# A two-helix minibinder against a Collinsella helix-turn-helix protein

The target was a helix-turn-helix domain protein from Collinsella: MQLTAKDPTAQLIDELDEVIANFKKRMAEQPMPCGSRALAFAMQAGLPPRMTYNVSDTAKYLGVDVKTLREEHKAGRLAFIIPVGQERGARIKVDEVDRWLAEN

The starting binder was a 70-residue miniprotein: ISRENYLEIKGLYERIMELNTRALARVGALLRASGGAAAREYRRMLRSLRQKRRQASIMFNALRAAYEAQ

Structure prediction before any mutation:
């Protein structure tokens, strides 16, 4: 009657994910001084303060892969700014990242 | 940011780093003992664990900077 068929490695990762969820919840409840969590993260990642960042710098300050951001954009969950007349140089508003973080 | 909330979140962060380090070590060992499809899955798991670590570090460092500045 052992419920120990679960992989110990899977149990460890489940525990990690549970603590991360709690951490993120408590983080979201705290006031941040610059009015934008994304901007605070960008400055902590060493980026100059801006209202938008390119996709690469956004991935850097969020600690995720560029692929993750492009998949979120393709799914319609994360808006990119693509300048009219320029097919390159997508940028992501810090306000959009803040919205995306609050929803996920 | 209250001192109580900051310390609670710091504790959660430290727990994340501890668990993440243990998970990286275990999955890394499994990868070294594996091949084929299993190895691909373990590499995927390692990438995910590294991402979780980076994300938590960035988030906590931003909180710490805000707390120390108030």
């Amino acid at each position: 009657m052992q419920l120990t068929a679960k992989d110990p490695t899977a149990q460890l990762i489940d525990e990690l994910d549970e603590v991360i969820a709690n951490f993120k919840k408590r983080m979201a409840e705290q006031p941040m001084p610059c009015g934008s969590r994304a901007l605070a993260f960008a400055m902590q990642a060493g980026l100059p303060p801006r209202m938008t960042y390119n996709v690469s710098d956004t991935a850097k300050y969020l600690g995720v892969d560029v692929k993750t951001l492009r998949e979120e954009h393709k799914a319609g969950r994360l808006a990119f700014i693509i300048p009219v007349g320029q097919e390159r140089g997508a940028r992501i508003k810090v306000d959009e990242v803040d919205r995306w973080l609050a929803e996920n | 940011i209250s001192r109580e909330n900051y310390l609670e979140i710091k504790g959660l962060y430290e727990r994340i780093m501890e668990l993440n380090t243990r998970a990286l070590a275990r999955v890394g060992a499994l990868l070294r003992a594996s091949g084929g499809a299993a190895a691909r899955e373990y590499r995927r798991m390692l990438r995910s664990l590294r991402q979780k670590r980076r994300q938590a570090s960035i988030m906590f460092n931003a909180l710490r900077a805000a707390y120390e500045a108030q």

The binder's first helix lay along target residues T9 to Q30, including the nonpolar L12, L16, V19, I20 and F23. Its second helix shared part of that surface and reached across to target F41 and Y61 to D65. All structures and effects described here are a model's predictions, unverified by experiment. Each mutant was made from, and compared with, the incumbent, the best design up to that point.

## Around target F23 and L16

The first mutant combined Y13→P and Q51→N, at residues that had touched target F23 and V64, respectively. With these in place, predicted binding was about the same as for the incumbent, which was retained. Proline still met target F23, but asparagine found no steady partner, and the pose shifted. Neither original side chain seemed essential in this design.

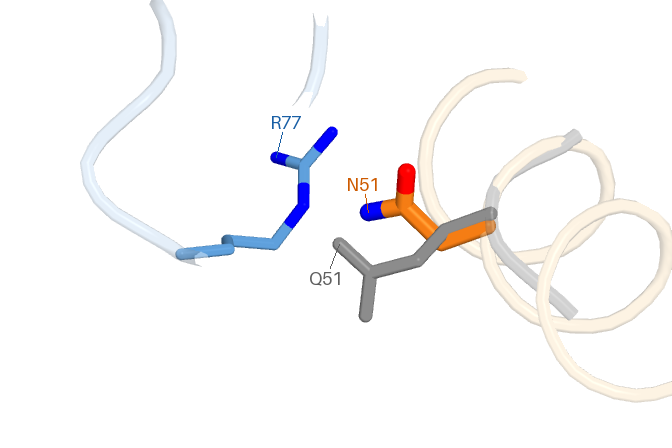
Q51→N near target R77, with the old binder overlaid on the new pose, the old side chain gray, the new one orange and target residues blue. These views use one predicted model apiece and draw its polar contacts as dashes; a bond that most other predictions lack is treated as absent in the text.

Next came L19→V and M59→L. The leucine had rested on target E15 and L16, the methionine on target F23, K24, M27 and F41. This variant roughly kept its predicted affinity and was not adopted. Valine added target L12, while the new leucine exchanged target F41 for C34 and P49. Both remained nonpolar, which probably made them tolerable.

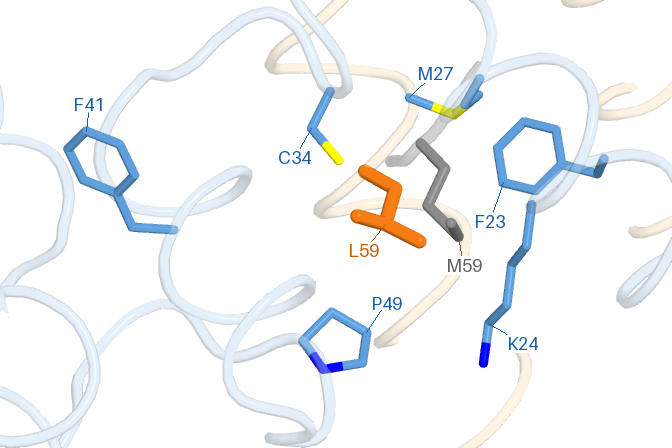
M59→L among target F23, K24, M27, C34, F41 and P49.

I9→P was paired with Y13→P. The isoleucine had packed against target F23, R26, M27 and Q30, and the tyrosine against target F23. The predicted direction of binding was downward. Binder P9 held no steady contact, the pose moved, and binder E8 lost its salt bridge to target R26. Since Y13→P had been tolerated earlier, the missing isoleucine was a likely cause, though two prolines could also have strained the helix.

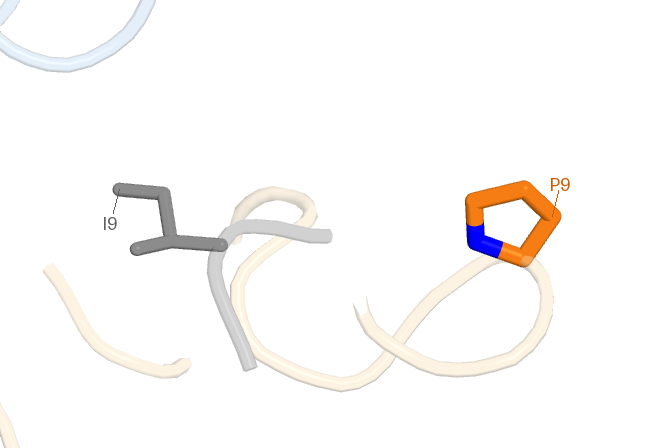
I9→P, with the old binder overlaid on the new pose and no target residue near enough to draw.

L19→K and F60→R replaced residues lying on target E15 and L16 and on target F23, respectively. With both in place, predicted binding was far weaker, and the model could not place the binder reliably. Two charges facing largely nonpolar surface were plausibly too costly to bury.

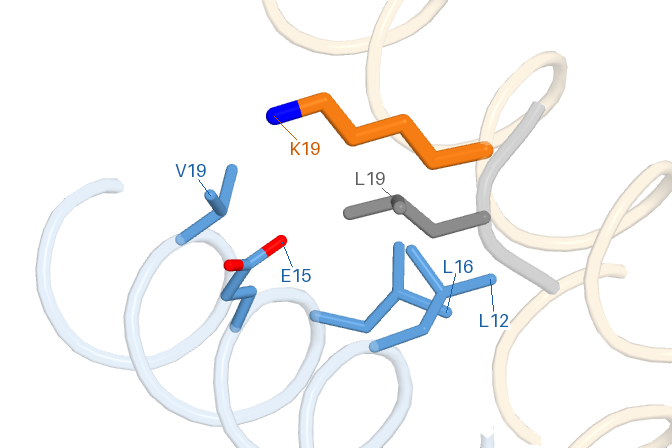
L19→K beside target L12, E15, L16 and V19.

## The rim near target R26 and P33

N5→F and A62→Y altered a hydrogen-bond partner of target R26 and a neighbor of target F41. The variant's computed affinity held about level, and the incumbent stayed. Phenylalanine lay against target R26 and Q30, and tyrosine against target M32 and A40. The new packing may merely have offset contacts lost elsewhere.

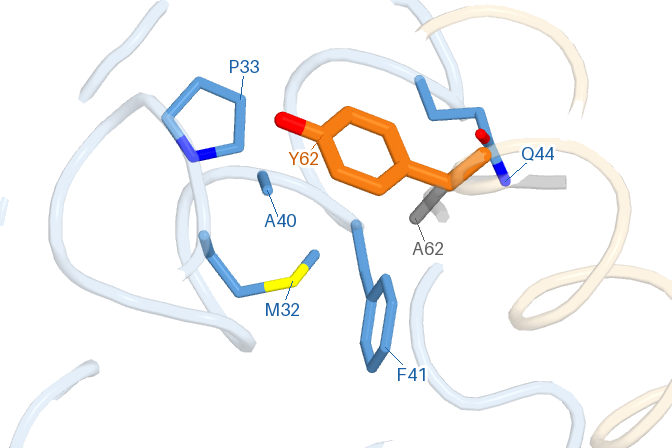
A62→Y with target M32, P33, A40, F41 and Q44.

E8→Y and A66→S replaced a salt bridge to target R26 and a contact with target P33. The model indicated no clear movement in binding, so neither was kept. Tyrosine packed on target R26 and hydrogen-bonded to target N22, perhaps compensating for the charge pair, while serine met target G35.

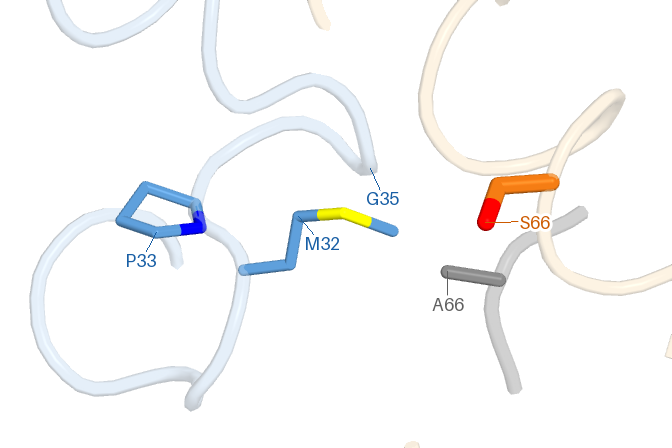
A66→S near target M32, P33 and G35.

## Target Y61 and the opposite helix

In L7→E with I58→N, the leucine had lacked a steady target contact, whereas the isoleucine had packed on target F41 and Y61. With these substitutions, predicted binding was stronger, and the mutant became the incumbent. Binder N58 hydrogen-bonded to the backbone of target K60 and Y61 and touched target L62, while binder Q51 gained a hydrogen bond to target T68. Binder E7 made no steady contact, so the likelier explanation was an amide satisfying exposed backbone groups at the end of a target helix.

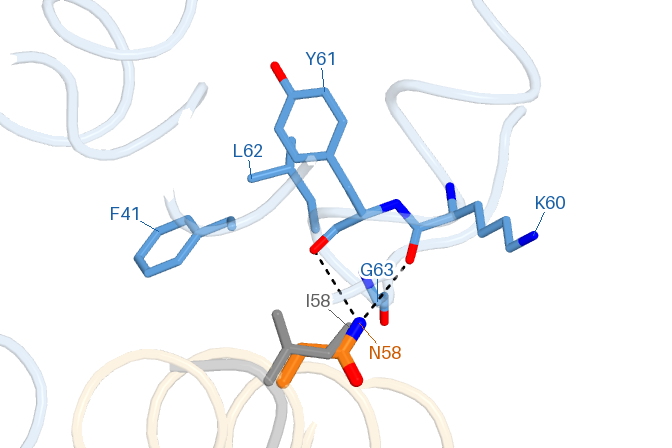
I58→N beside target F41, K60, Y61, L62 and G63.

N58→I, which exchanged that amide for the original side chain, came with N61→F, where the asparagine had only grazed target Q44. The variant lost predicted affinity. Isoleucine returned to target F41 and Y61, and phenylalanine packed on target Q44. This packing apparently could not replace the backbone hydrogen bonds, including one lost between binder Q51 and target D65.

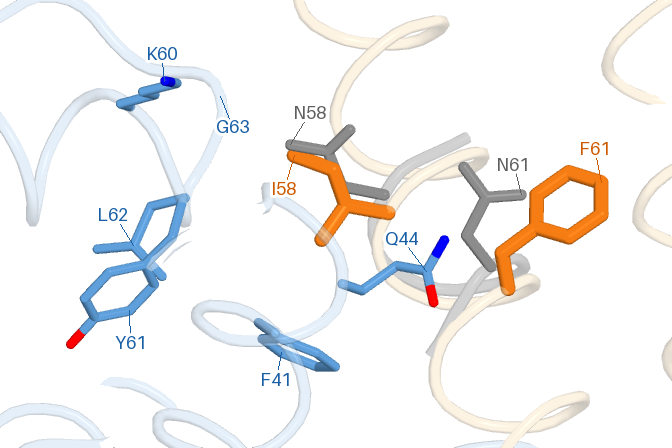
N58→I and N61→F with target F41, Q44 and K60 to G63.

L19→H and L30→N changed leucines resting on target E15 and L16 and on target T9. Computed binding moved downward. Histidine kept the same neighbors and asparagine hydrogen-bonded to target T9, but the salt bridge from binder R15 to target E15 disappeared, as did two bonds to the target backbone. Polar groups may have suited these leucine sites poorly.

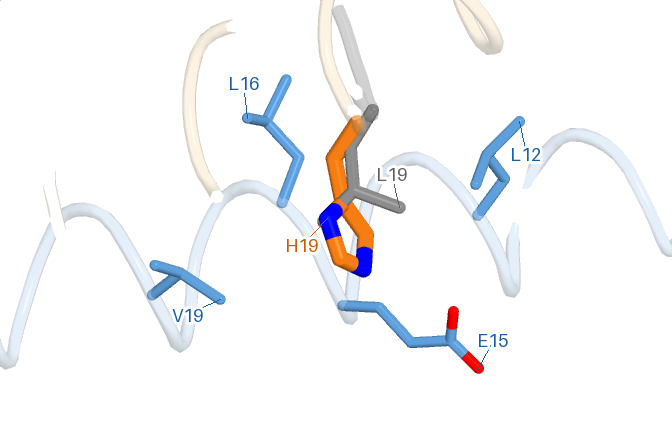
L19→H beside target L12, E15, L16 and V19.

K52→R and F60→Y followed. The lysine had paired with target D17 and touched target I20, while the phenylalanine had met target F23. With both in place, modelled binding was weaker. The new residues kept those contacts, yet binder Q51 and N58 each lost a bond to the target backbone. Slightly larger side chains may have nudged the second helix.

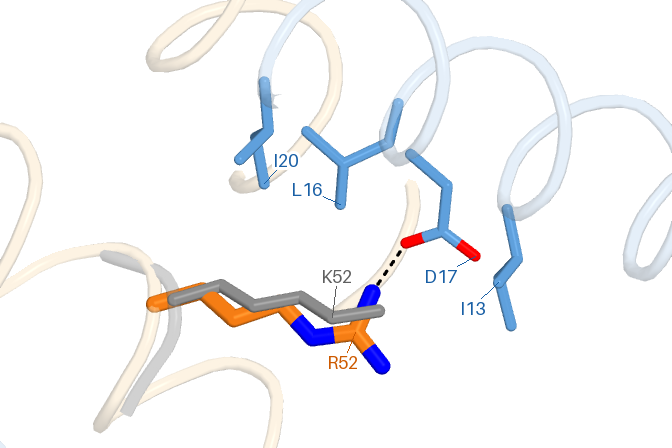
K52→R with target I13, L16, D17 and I20.

N5→D was combined with N58→I. Binder N5 had hydrogen-bonded to target R26 and touched Q30, and binder N58 had bonded to the backbone of target K60 and Y61. This variant was predicted to lose affinity. Aspartate formed a salt bridge with target R26, while isoleucine again settled on target F41 and Y61. Both reversals had retained binder E7, strengthening the inference that N58 underlay the earlier gain.

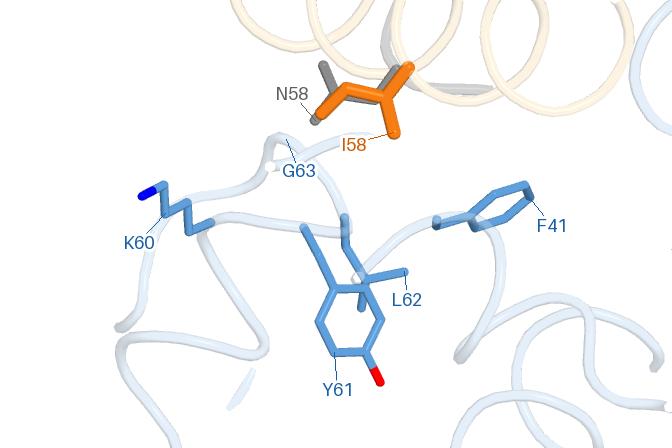
N58→I beside target F41, K60, Y61, L62 and G63.

## Along the target's first helix

I9→Q and L19→M replaced the isoleucine spanning target F23, R26, M27 and Q30 and the leucine on target E15 and L16. Predicted binding fell steeply. Glutamine bonded to the backbone of target R26 but missed Q30, and methionine added target L12 and V19. Binder I1 left target P31, and binder R15 lost its salt bridge. The longer, more flexible side chains perhaps seated the helix less well.

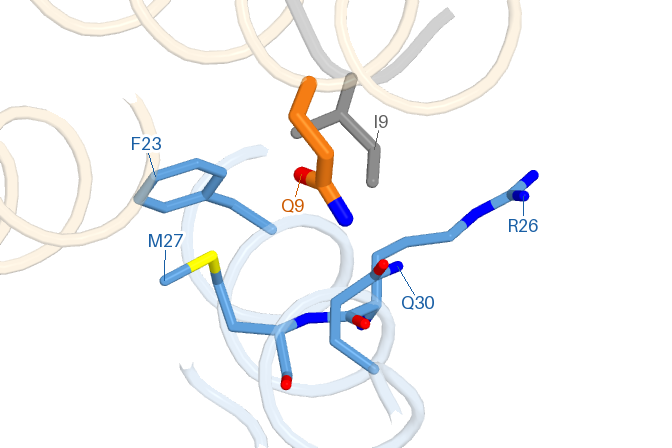
I9→Q among target F23, R26, M27 and Q30.

The binder next received Y13→H and R26→M. The tyrosine had lain on target F23, and the arginine had only brushed target P8, T9 and L12. With these in place, predicted binding was stronger, and both passed into a new incumbent. Histidine kept the contact with target F23, while methionine packed against all three of the arginine's neighbors. An uncharged chain plausibly suited that mostly nonpolar patch, although neither substitution was tested alone.

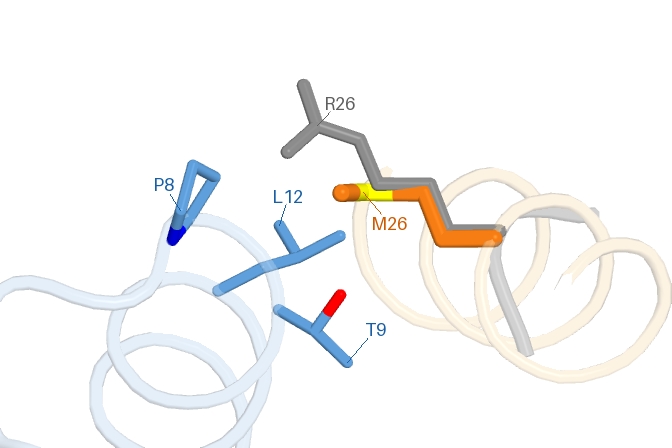
Binder R26→M against target P8, T9 and L12.

In L12→V with R15→Y, the binder's leucine had touched target N22 and F23, and its arginine had paired with target E15 and packed on V19. The variant lost computed affinity. Valine reached only target F23, and tyrosine kept target V19 but offered E15 just a hydrogen bond. Shorter reach, the missing charge, or both could have been responsible.

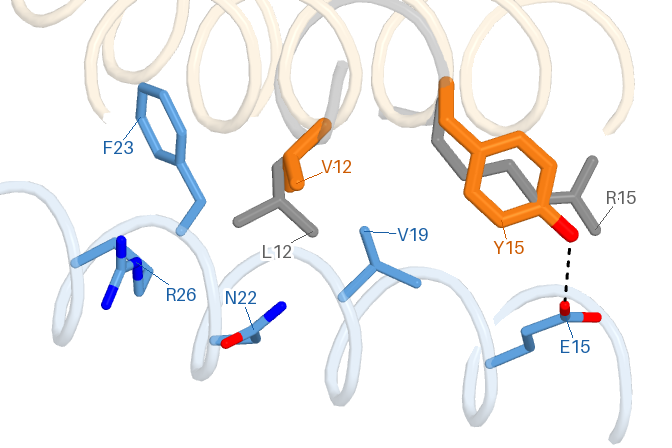
Binder L12→V and R15→Y with target E15, V19, N22, F23 and R26.

## The flanks of the interface

N20→I and A66→W changed residues touching target L16 and P33, respectively. The expected effect on binding was downward. Isoleucine kept its partner and tryptophan added target M32, but binder I1 lost target P31 and binder N58 lost target L62. The bulky ring may have crowded the target loop.

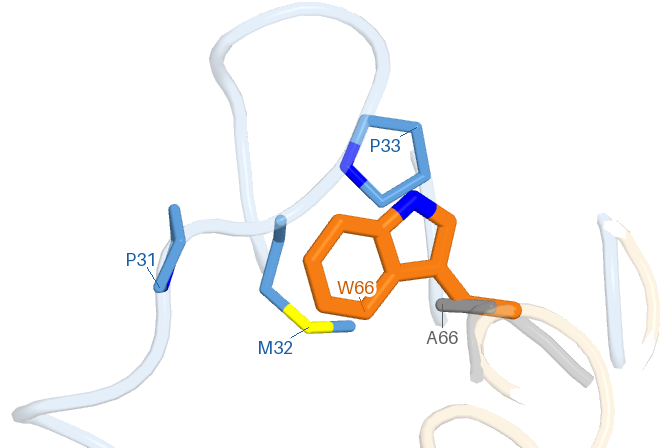
A66→W beside target P31, M32 and P33.

I9→M came with Q51→K. The isoleucine had covered target F23, R26, M27 and Q30, while the glutamine had touched target V64 and hydrogen-bonded to target T68 and the D65 backbone. With this pair, predicted binding was far weaker. Methionine missed target Q30, and lysine had no steady partner. Position 51 had tolerated asparagine before these bonds formed, so its importance may have grown with them.

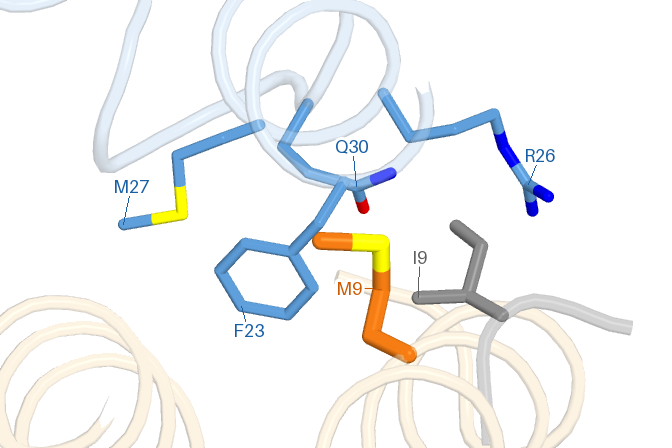
I9→M among target F23, R26, M27 and Q30.

N5→E and A62→V altered the contacts with target R26 and Q30 and with target F41 and Q44, respectively. The variant suffered a large loss of predicted affinity. Glutamate scarcely reached its neighbors, while valine added target M32 and A40. Tyrosine had been tolerated at position 62, so bulk alone was an unlikely cause, and the contacts left the size of the loss unexplained.

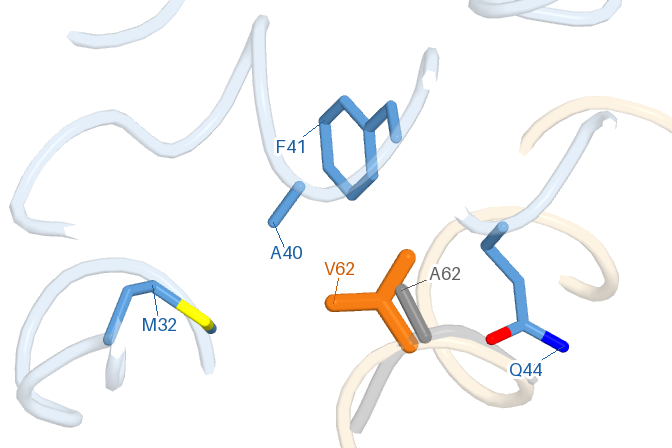
A62→V with target M32, A40, F41 and Q44.

In A23→F with R54→Y, the alanine had rested on target L12, and the arginine had touched target G63 and paired with target D65. Modelled binding dropped sharply. Phenylalanine spread over target L12, I13 and L16, but binder R22, M26 and L30 each lost a contact, as though the ring had wedged the helices apart. Tyrosine also gave up the salt bridge, so the cost could have been shared.

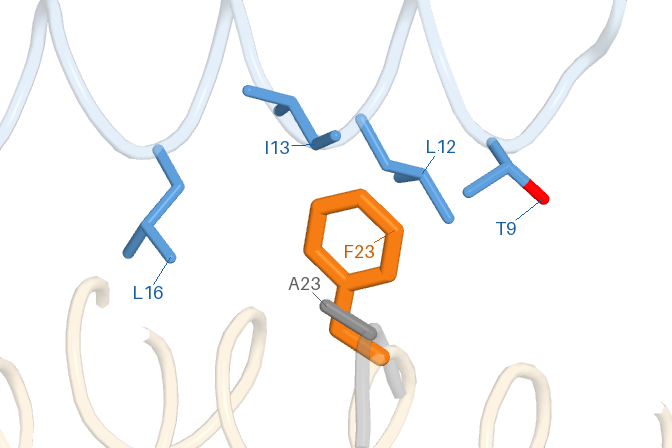
Binder A23→F with target T9, L12, I13 and L16.

## The whole interface

The best design carried L7→E, Y13→H, R26→M and I58→N, and was predicted to bind far better than the start, in a confidently modelled pose: ISRENYEEIKGLHERIMELNTRALAMVGALLRASGGAAAREYRRMLRSLRQKRRQASNMFNALRAAYEAQ

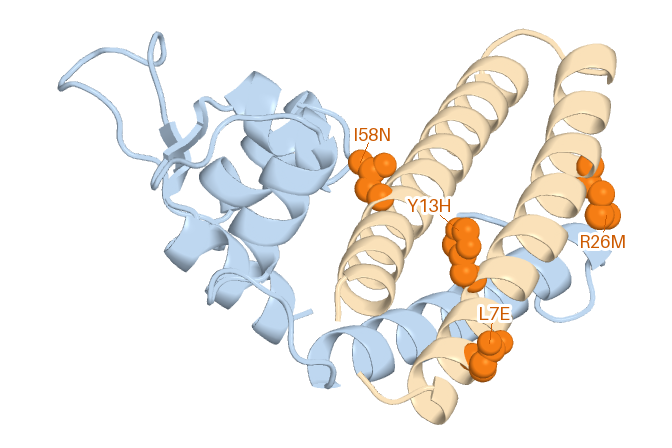
The final complex, with the target pale blue, the binder pale orange and the side chains changed from the start as orange spheres.

The predictions favored a closely fitted nonpolar strip along the target's first helix: binder I9, L12, I16, L19 and M26, a small residue at 23, and M59 and F60 beside target F23. Around it they favored amides at binder 58 and 51, bonding to the target backbone at K60, Y61 and D65, and salt bridges from binder R15, K52 and R54 to target E15, D17 and D65.

Because substitutions came in pairs, the cautions remain inferences. The predictions argued against replacing binder I9 or N58, placing polar or charged groups at 19 or 60, introducing acids at 5, and adding large rings at 23 or 66. Extra local contacts often came with weaker predicted binding when established ones elsewhere were lost.